How do you grip a surface made of loops and helix segments, where aromatic rings sit among charged side chains and exposed backbone? A binder has to cover the rings without leaving the polar groups short of partners. That is our problem with this target, a Streptomyces protein containing a pyrroline-5-carboxylate reductase catalytic N-terminal domain.

Here is the target: MKIGIIGAGNIGGNLTRRLTALGHDVSVANSRGPETLSALAEETGATAVAASEAARDADVVVVTVPLKAVPNLPDGFLDGAAEGAVVIDTGNYYPQQRDGRITAIEDGLPESRWTEQQIGHPVIKAFNGTYAQDILDRGAPQGSPGRQALPVAGDDPAAKQAVRDLIDELGFDTVDAGGLDESWRQQPGTPVYGNRGDADAIVKALAEASPERTAEWRA

And here is our 66-residue starting minibinder: MLEEVLAKLKELAENKDFQEFHYHYFERLRSEGLTEEEKEILRKEFFAYMQAAMDEDPEGLLAFLQ

Predicted structure:
């Protein structure tokens, strides 16, 4: 597929590495410009581009910038995406360490609903509770005992299935975590977050999640 | 036992093994072996170490969070 990755931190970088190794056509961007990504591009064969160009002709776009940076994404950055393109949101709200106060999220809006509103496009929440190193080295073939499972939340069933298929290709099982209004179940501080368990463990963790943020996860 | 969990958390934090520090905390928080009071102690210690890491090496911790 054609895949645009916006953000080249540990998550975006390791997705770029794995997806190019699997034969996908990857464009990767950050906020500083494509010249700052020459090492990653040389390592992987990915095309380093400006953030405004990363979604051009993409079947899948991965938004993997800090939440505080989402409002600064270029206007119309998704306009060139392929028809029916899927947008993945990997983001987490870290108000105390990184993002500061985002009032809508503090008032109860799920983190991915906020991102959806900022970018003007439906999103699928995925990878947000997965360690970047695990993306690189914990993938296993289908049927492997204890294969790690990742939750996938979003409103469009076809888009969710496309994301689930991509995660399977990366070597992980998936659990359908419901609609985007239920995506708080995989947010920081929930039993799903940072969980390396199999599908049964993730189903249990989703069921045990509380919508209440503890003080450590609020501004 | 809470004492062993806290000792491991401290060791991982001091070694700056942020991925295993983070994973150990969340795995033990999910464990049935701690009471709710013990989980609150563990939570307070985890965020104290997170704050110490932000004070000492903010760039290293922020890289892990991305």

Every structure and outcome here is computed, and none comes from an experiment. Each design mutates the best binder so far, which we call the incumbent.

## Design 1: Helix 2

We begin with Q19->F, H22->L and Y23->W. All three original residues lie against target Y131, and binder H22 and Y23 also hydrogen-bond to it. In this model, the mutations appear to leave the binder far worse at binding. No reliable pose emerges. Losing the histidine's hydrogen bond may contribute.

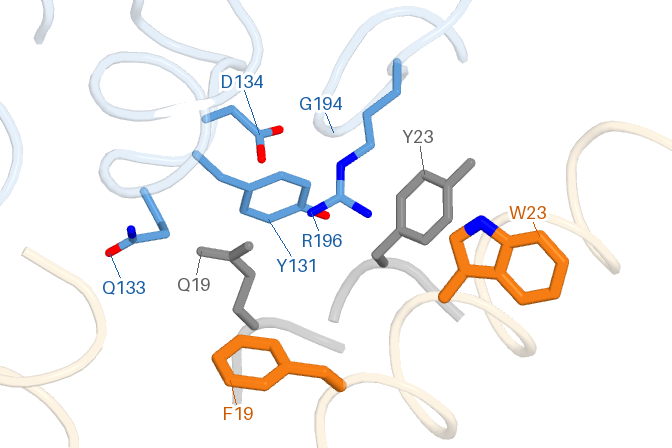
Y23->W and Q19->F are overlaid on the earlier pose, with old side chains gray, new ones orange, and target residues, including Y131 and R196, blue. Dashes in these pictures mark polar contacts in a single prediction; the text follows the consensus of the predictions, so the two can differ.

## Design 2: Three charges

Next come Q19->R, F26->D and A63->E. Binder Q19 touches target Y131, F26 meets target Y193 and W217, and A63 makes a backbone hydrogen bond with target N10. Were the binder to take these on, the predicted result would be a large loss of binding. Its placement becomes uncertain, perhaps because burying new charges is costly.

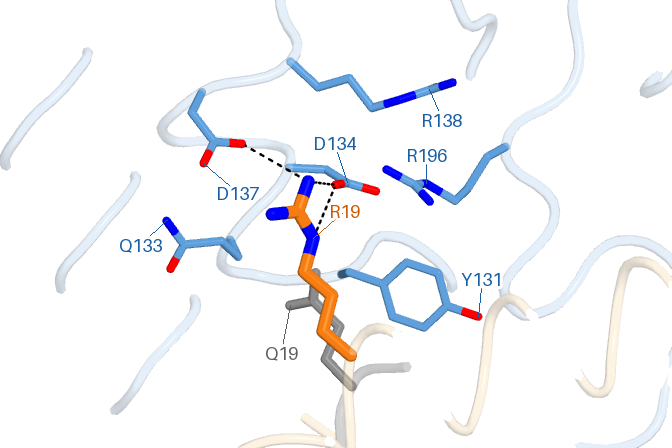
Q19->R is shown with target Y131, D134, D137 and R138.

## Design 3: Three helices

Now consider R30->V, F47->P and L62->A. Binder R30 hydrogen-bonds to the backbone of target P191, Y193 and G194. F47 rests on target E216 and W217, and L62 on target R98. Should these mutations be made, recognition is expected to deteriorate sharply. We get no dependable pose. Plausibly, valine forfeits those bonds while proline disrupts helix 3.

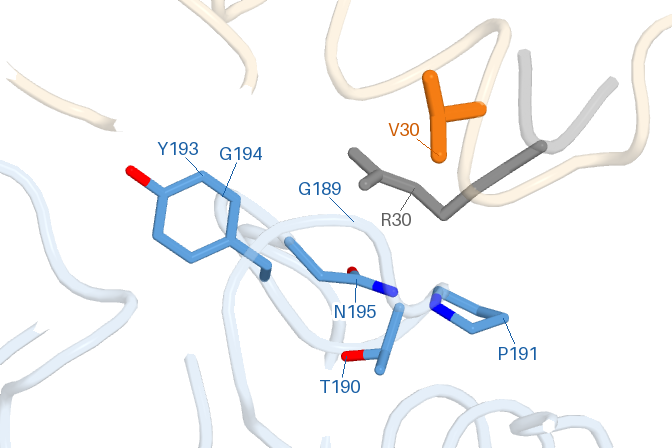
R30->V is overlaid on the earlier pose beside target P191, Y193 and G194.

## Design 4: Size and shape

Q19->N, F47->I and A63->L alter residues that touch target Y131, the E216 and W217 pair, and N10, respectively. In this model, the binder appears far worse at binding. Without a trustworthy pose, contacts cannot tell us why.

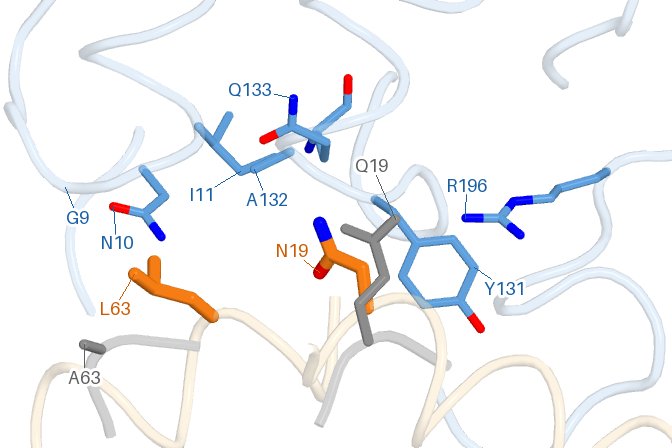
Q19->N and A63->L appear with target N10 and Y131.

## Design 5: Charge reversal

E20->R replaces a glutamate that forms a salt bridge with target R196. Were the binder to adopt it, predicted binding would weaken. The pose is uncertain, but repulsion between the arginines is a reasonable guess.

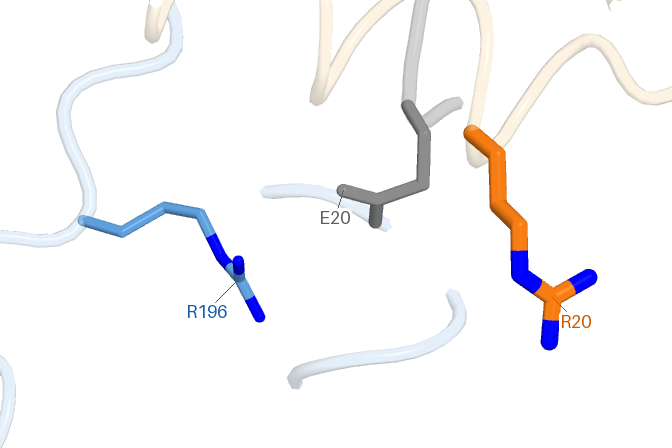
E20->R is shown beside target R196.

## Design 6: Helix 2 and the tail

Take Q19->F, L29->M and Q66->E. Binder Q19 touches target Y131, L29 has no steady partner, and Q66 meets target P66 and the backbone of target I11. Should these be made, recognition is predicted to improve, and this becomes the incumbent.

Binder F19 now spans target Y131 and R196, while E66 only grazes the target. The binder loses its E20 salt bridge and one hydrogen bond each from R30 and L65. A ring against tyrosine and arginine may repay those losses, though no mutation is tested alone.

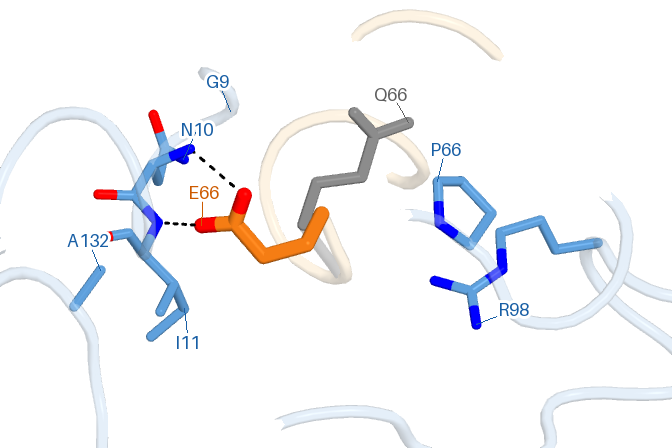
Q66->E appears with target N10, I11, P66 and R98.

## Design 7: Helices 2 and 4

R30->L, F64->S and L65->V replace the arginine bonded to target Y193 and G194, the ring on target Y131, and the leucine on target Y94 and Q97. In this model, they appear to leave binding much weaker. No pose is convincing, possibly because hydrogen bonds and nonpolar bulk disappear together.

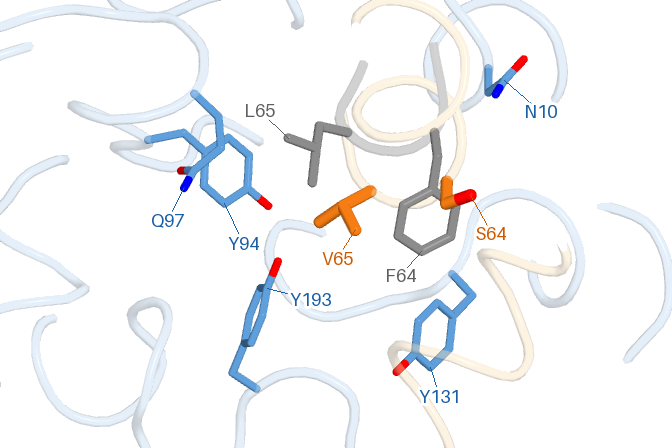
L65->V and F64->S are overlaid on the earlier pose near target Y94, Q97 and Y131.

## Design 8: One methyl group

A63->G changes a residue with a backbone hydrogen bond to target N10. Were the binder to take it on, we would expect a large loss of binding. The model cannot place it reliably. Glycine can make the same bond, so its flexibility may be unsettling helix 4.

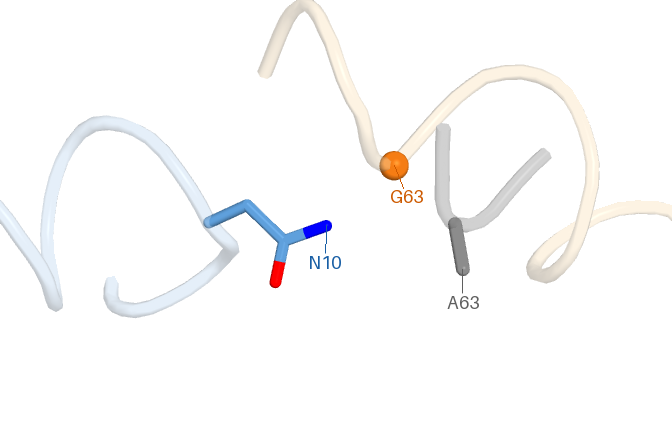
A63->G is shown beside target N10.

## Design 9: Helix 3

Now we try F47->R and E56->N. Binder F47 lies on target E216 and W217, and E56 has no steady contact. Should both be made, predicted recognition improves, giving us a new incumbent.

Binder R47 meets target A215 and E216, while binder F46 takes up the old ring's partners. R30 regains its bond to target P191, and H22 loses one to target Y193. Arginine may suit the nearby glutamate, although no salt bridge appears.

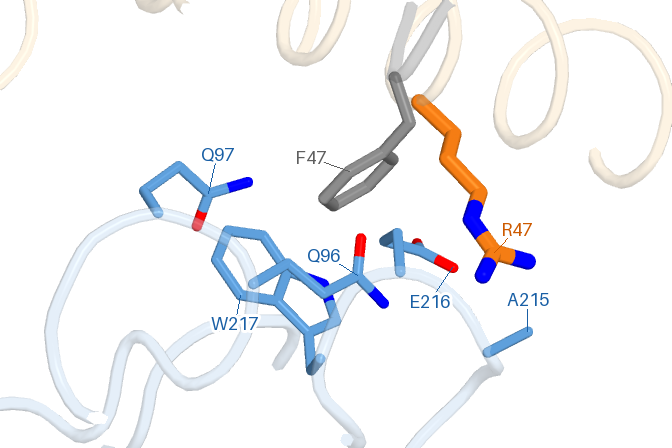
F47->R appears with target A215, E216 and W217.

## Design 10: Loops and position 47

M1->K and G33->E change loop residues without steady contacts, and R47->F replaces the arginine on target A215 and E216. In this model, the binder appears worse at binding. F47 returns to target E216 and W217, binder F46 loses them, and L65 leaves target Q97. The loop mutations could also be responsible.

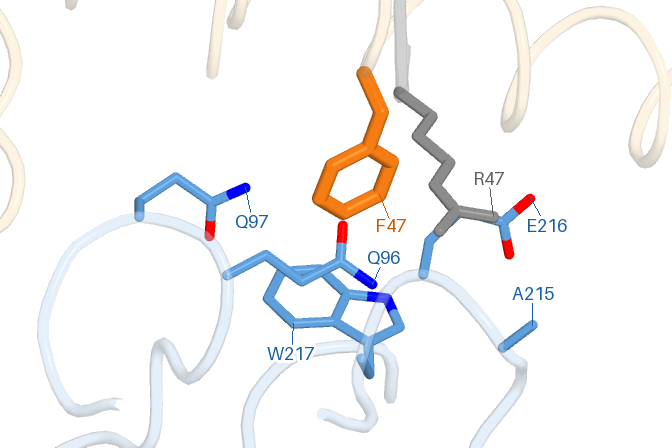
R47->F is shown with target A215, E216 and W217.

## Design 11: Positions 26, 30 and 66

Consider F26->V, R30->M and E66->N. Binder F26 touches target Y193 and W217, R30 holds the target's loop around P191, and E66 by now shares backbone bonds with target N10 and I11. Were these adopted, predicted binding would fall steeply.

Binder V26 reaches only target G194, and F19 loses target R196. N66 keeps the backbone bonds and adds a bond to target R98. M30 still touches the loop but makes no hydrogen bonds, which may be the main cost.

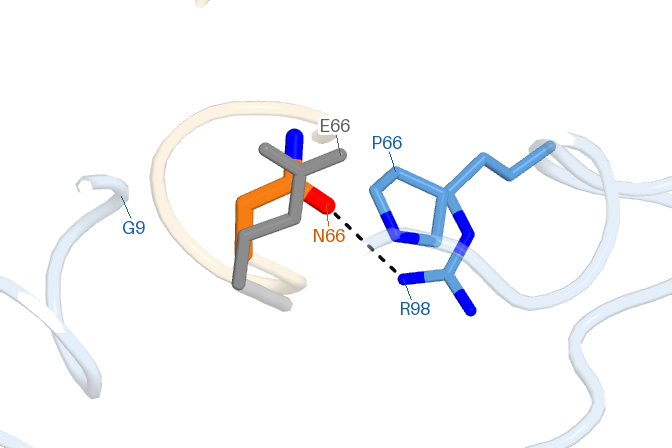
E66->N appears with target G9, P66 and R98.

## Design 12: Along helix 3

Next are E40->K, R47->F and M54->L. Binder E40 has no steady partner, R47 touches target A215 and E216, and M54 touches target Q97. Should these be made, recognition is expected to improve, and we carry all three forward.

The contact shifts of design 10 recur, but binder H22 also gains a hydrogen bond to target Y94. L54 stays on target Q97, and K40 has no steady contact. Since both designs contain R47->F, its companions probably make the difference.

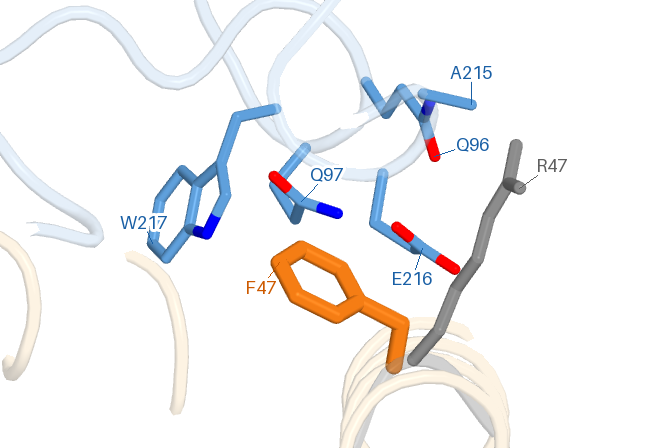
R47->F is drawn with target Q97, E216 and W217.

## Design 13: Leucine to phenylalanine

L61->F changes a helix 4 residue with no steady target contact. In this model, it appears to leave the binder better at binding, so it joins the incumbent. F61 reaches target Q97, probably because the larger ring can lie against the glutamine.

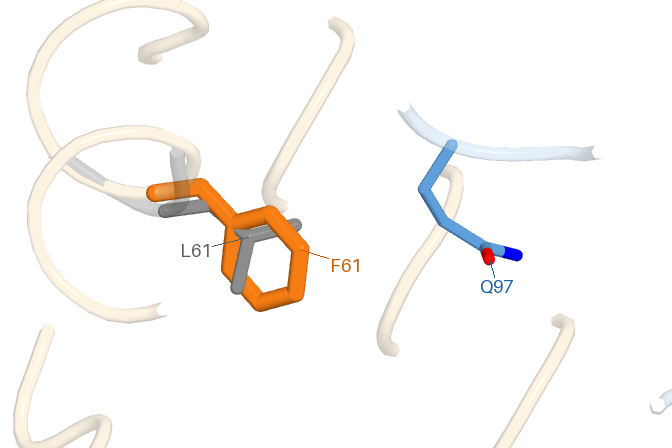
L61->F is shown beside target Q97.

## Design 14: Helices 1 and 2

Take A13->V, H24->Y and F26->G. Of the original residues, only F26 steadily touches the target, at Y193 and W217. Were the binder to take these on, predicted binding would be about the same, so the incumbent stays. None of the new residues makes steady contact, and binder M50 loses target Q97. The contacts do not explain this tolerance.

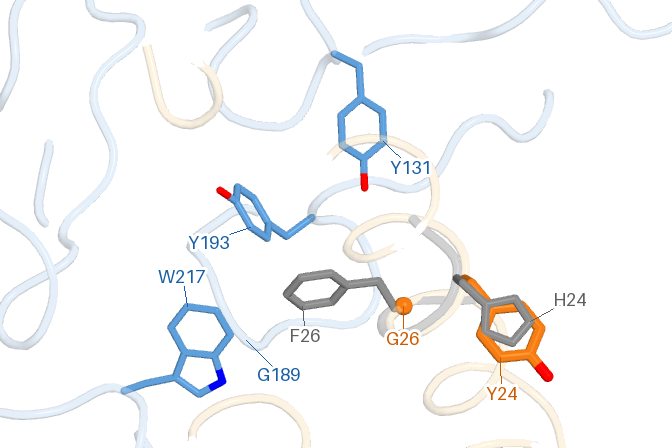
F26->G and H24->Y appear with target Y131, Y193 and W217.

## Design 15: Positions 15 and 24

N15->A and H24->Y both replace residues without steady target partners. Should they be made, recognition is predicted to deteriorate. Neither gains a partner, while binder R43 loses a hydrogen bond to target T214 and M50 leaves target Q97. The effect may be indirect, through the binder's fold.

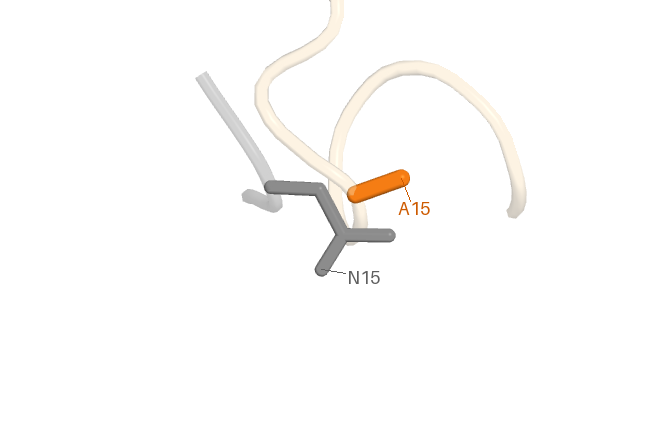
N15->A is shown with no target residue close enough to draw.

## Design 16: Phenylalanine to glycine

F61->G removes the ring lying on target Q97. In this model, the binder appears far worse at binding, and no reliable pose remains. Leucine served here without steady contact, so glycine probably also loosens the helix or its packing.

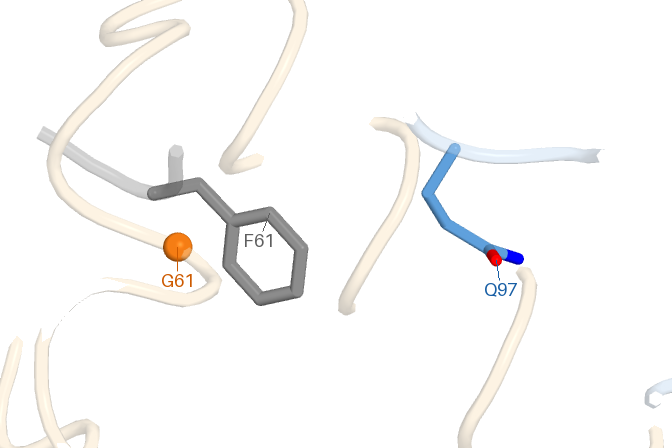
F61->G is shown beside target Q97.

## What this target wants

Design 13 is the best overall, with a confidently modelled interface and far better predicted binding than the start. It carries Q19->F, L29->M, E40->K, M54->L, E56->N, L61->F and Q66->E.

Here is its sequence: MLEEVLAKLKELAENKDFFEFHYHYFERMRSEGLTEEEKKILRKEFFAYMQAALDNDPEGFLAFLE

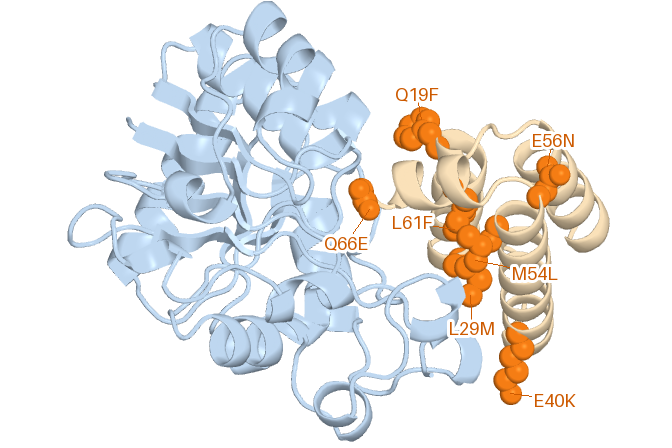
The final complex shows the target in pale blue and the binder in pale orange, with side chains that differ from the start as orange spheres.

The predictions favor aromatic binder residues at 19, 22, 23 and 64 around target Y131, with H22 also supplying hydrogen bonds. They favor arginine at 30, donating hydrogen bonds to the backbone of target P191, Y193 and G194. Target Q97 takes nonpolar partners at binder 50, 54 and 61, and target E216 takes the binder's positive R43 along with F47. The binder's tail meets target N10 and I11 through backbone bonds.

Most of this rests on grouped mutations, and only L61->F is an isolated gain. Binder position 47 can hold arginine, and the ring at 26 is dispensable in one setting. The predictions argue against glycine at binder 61 or 63, arginine at 20 facing target R196, and, less directly, nonpolar replacements for binder R30.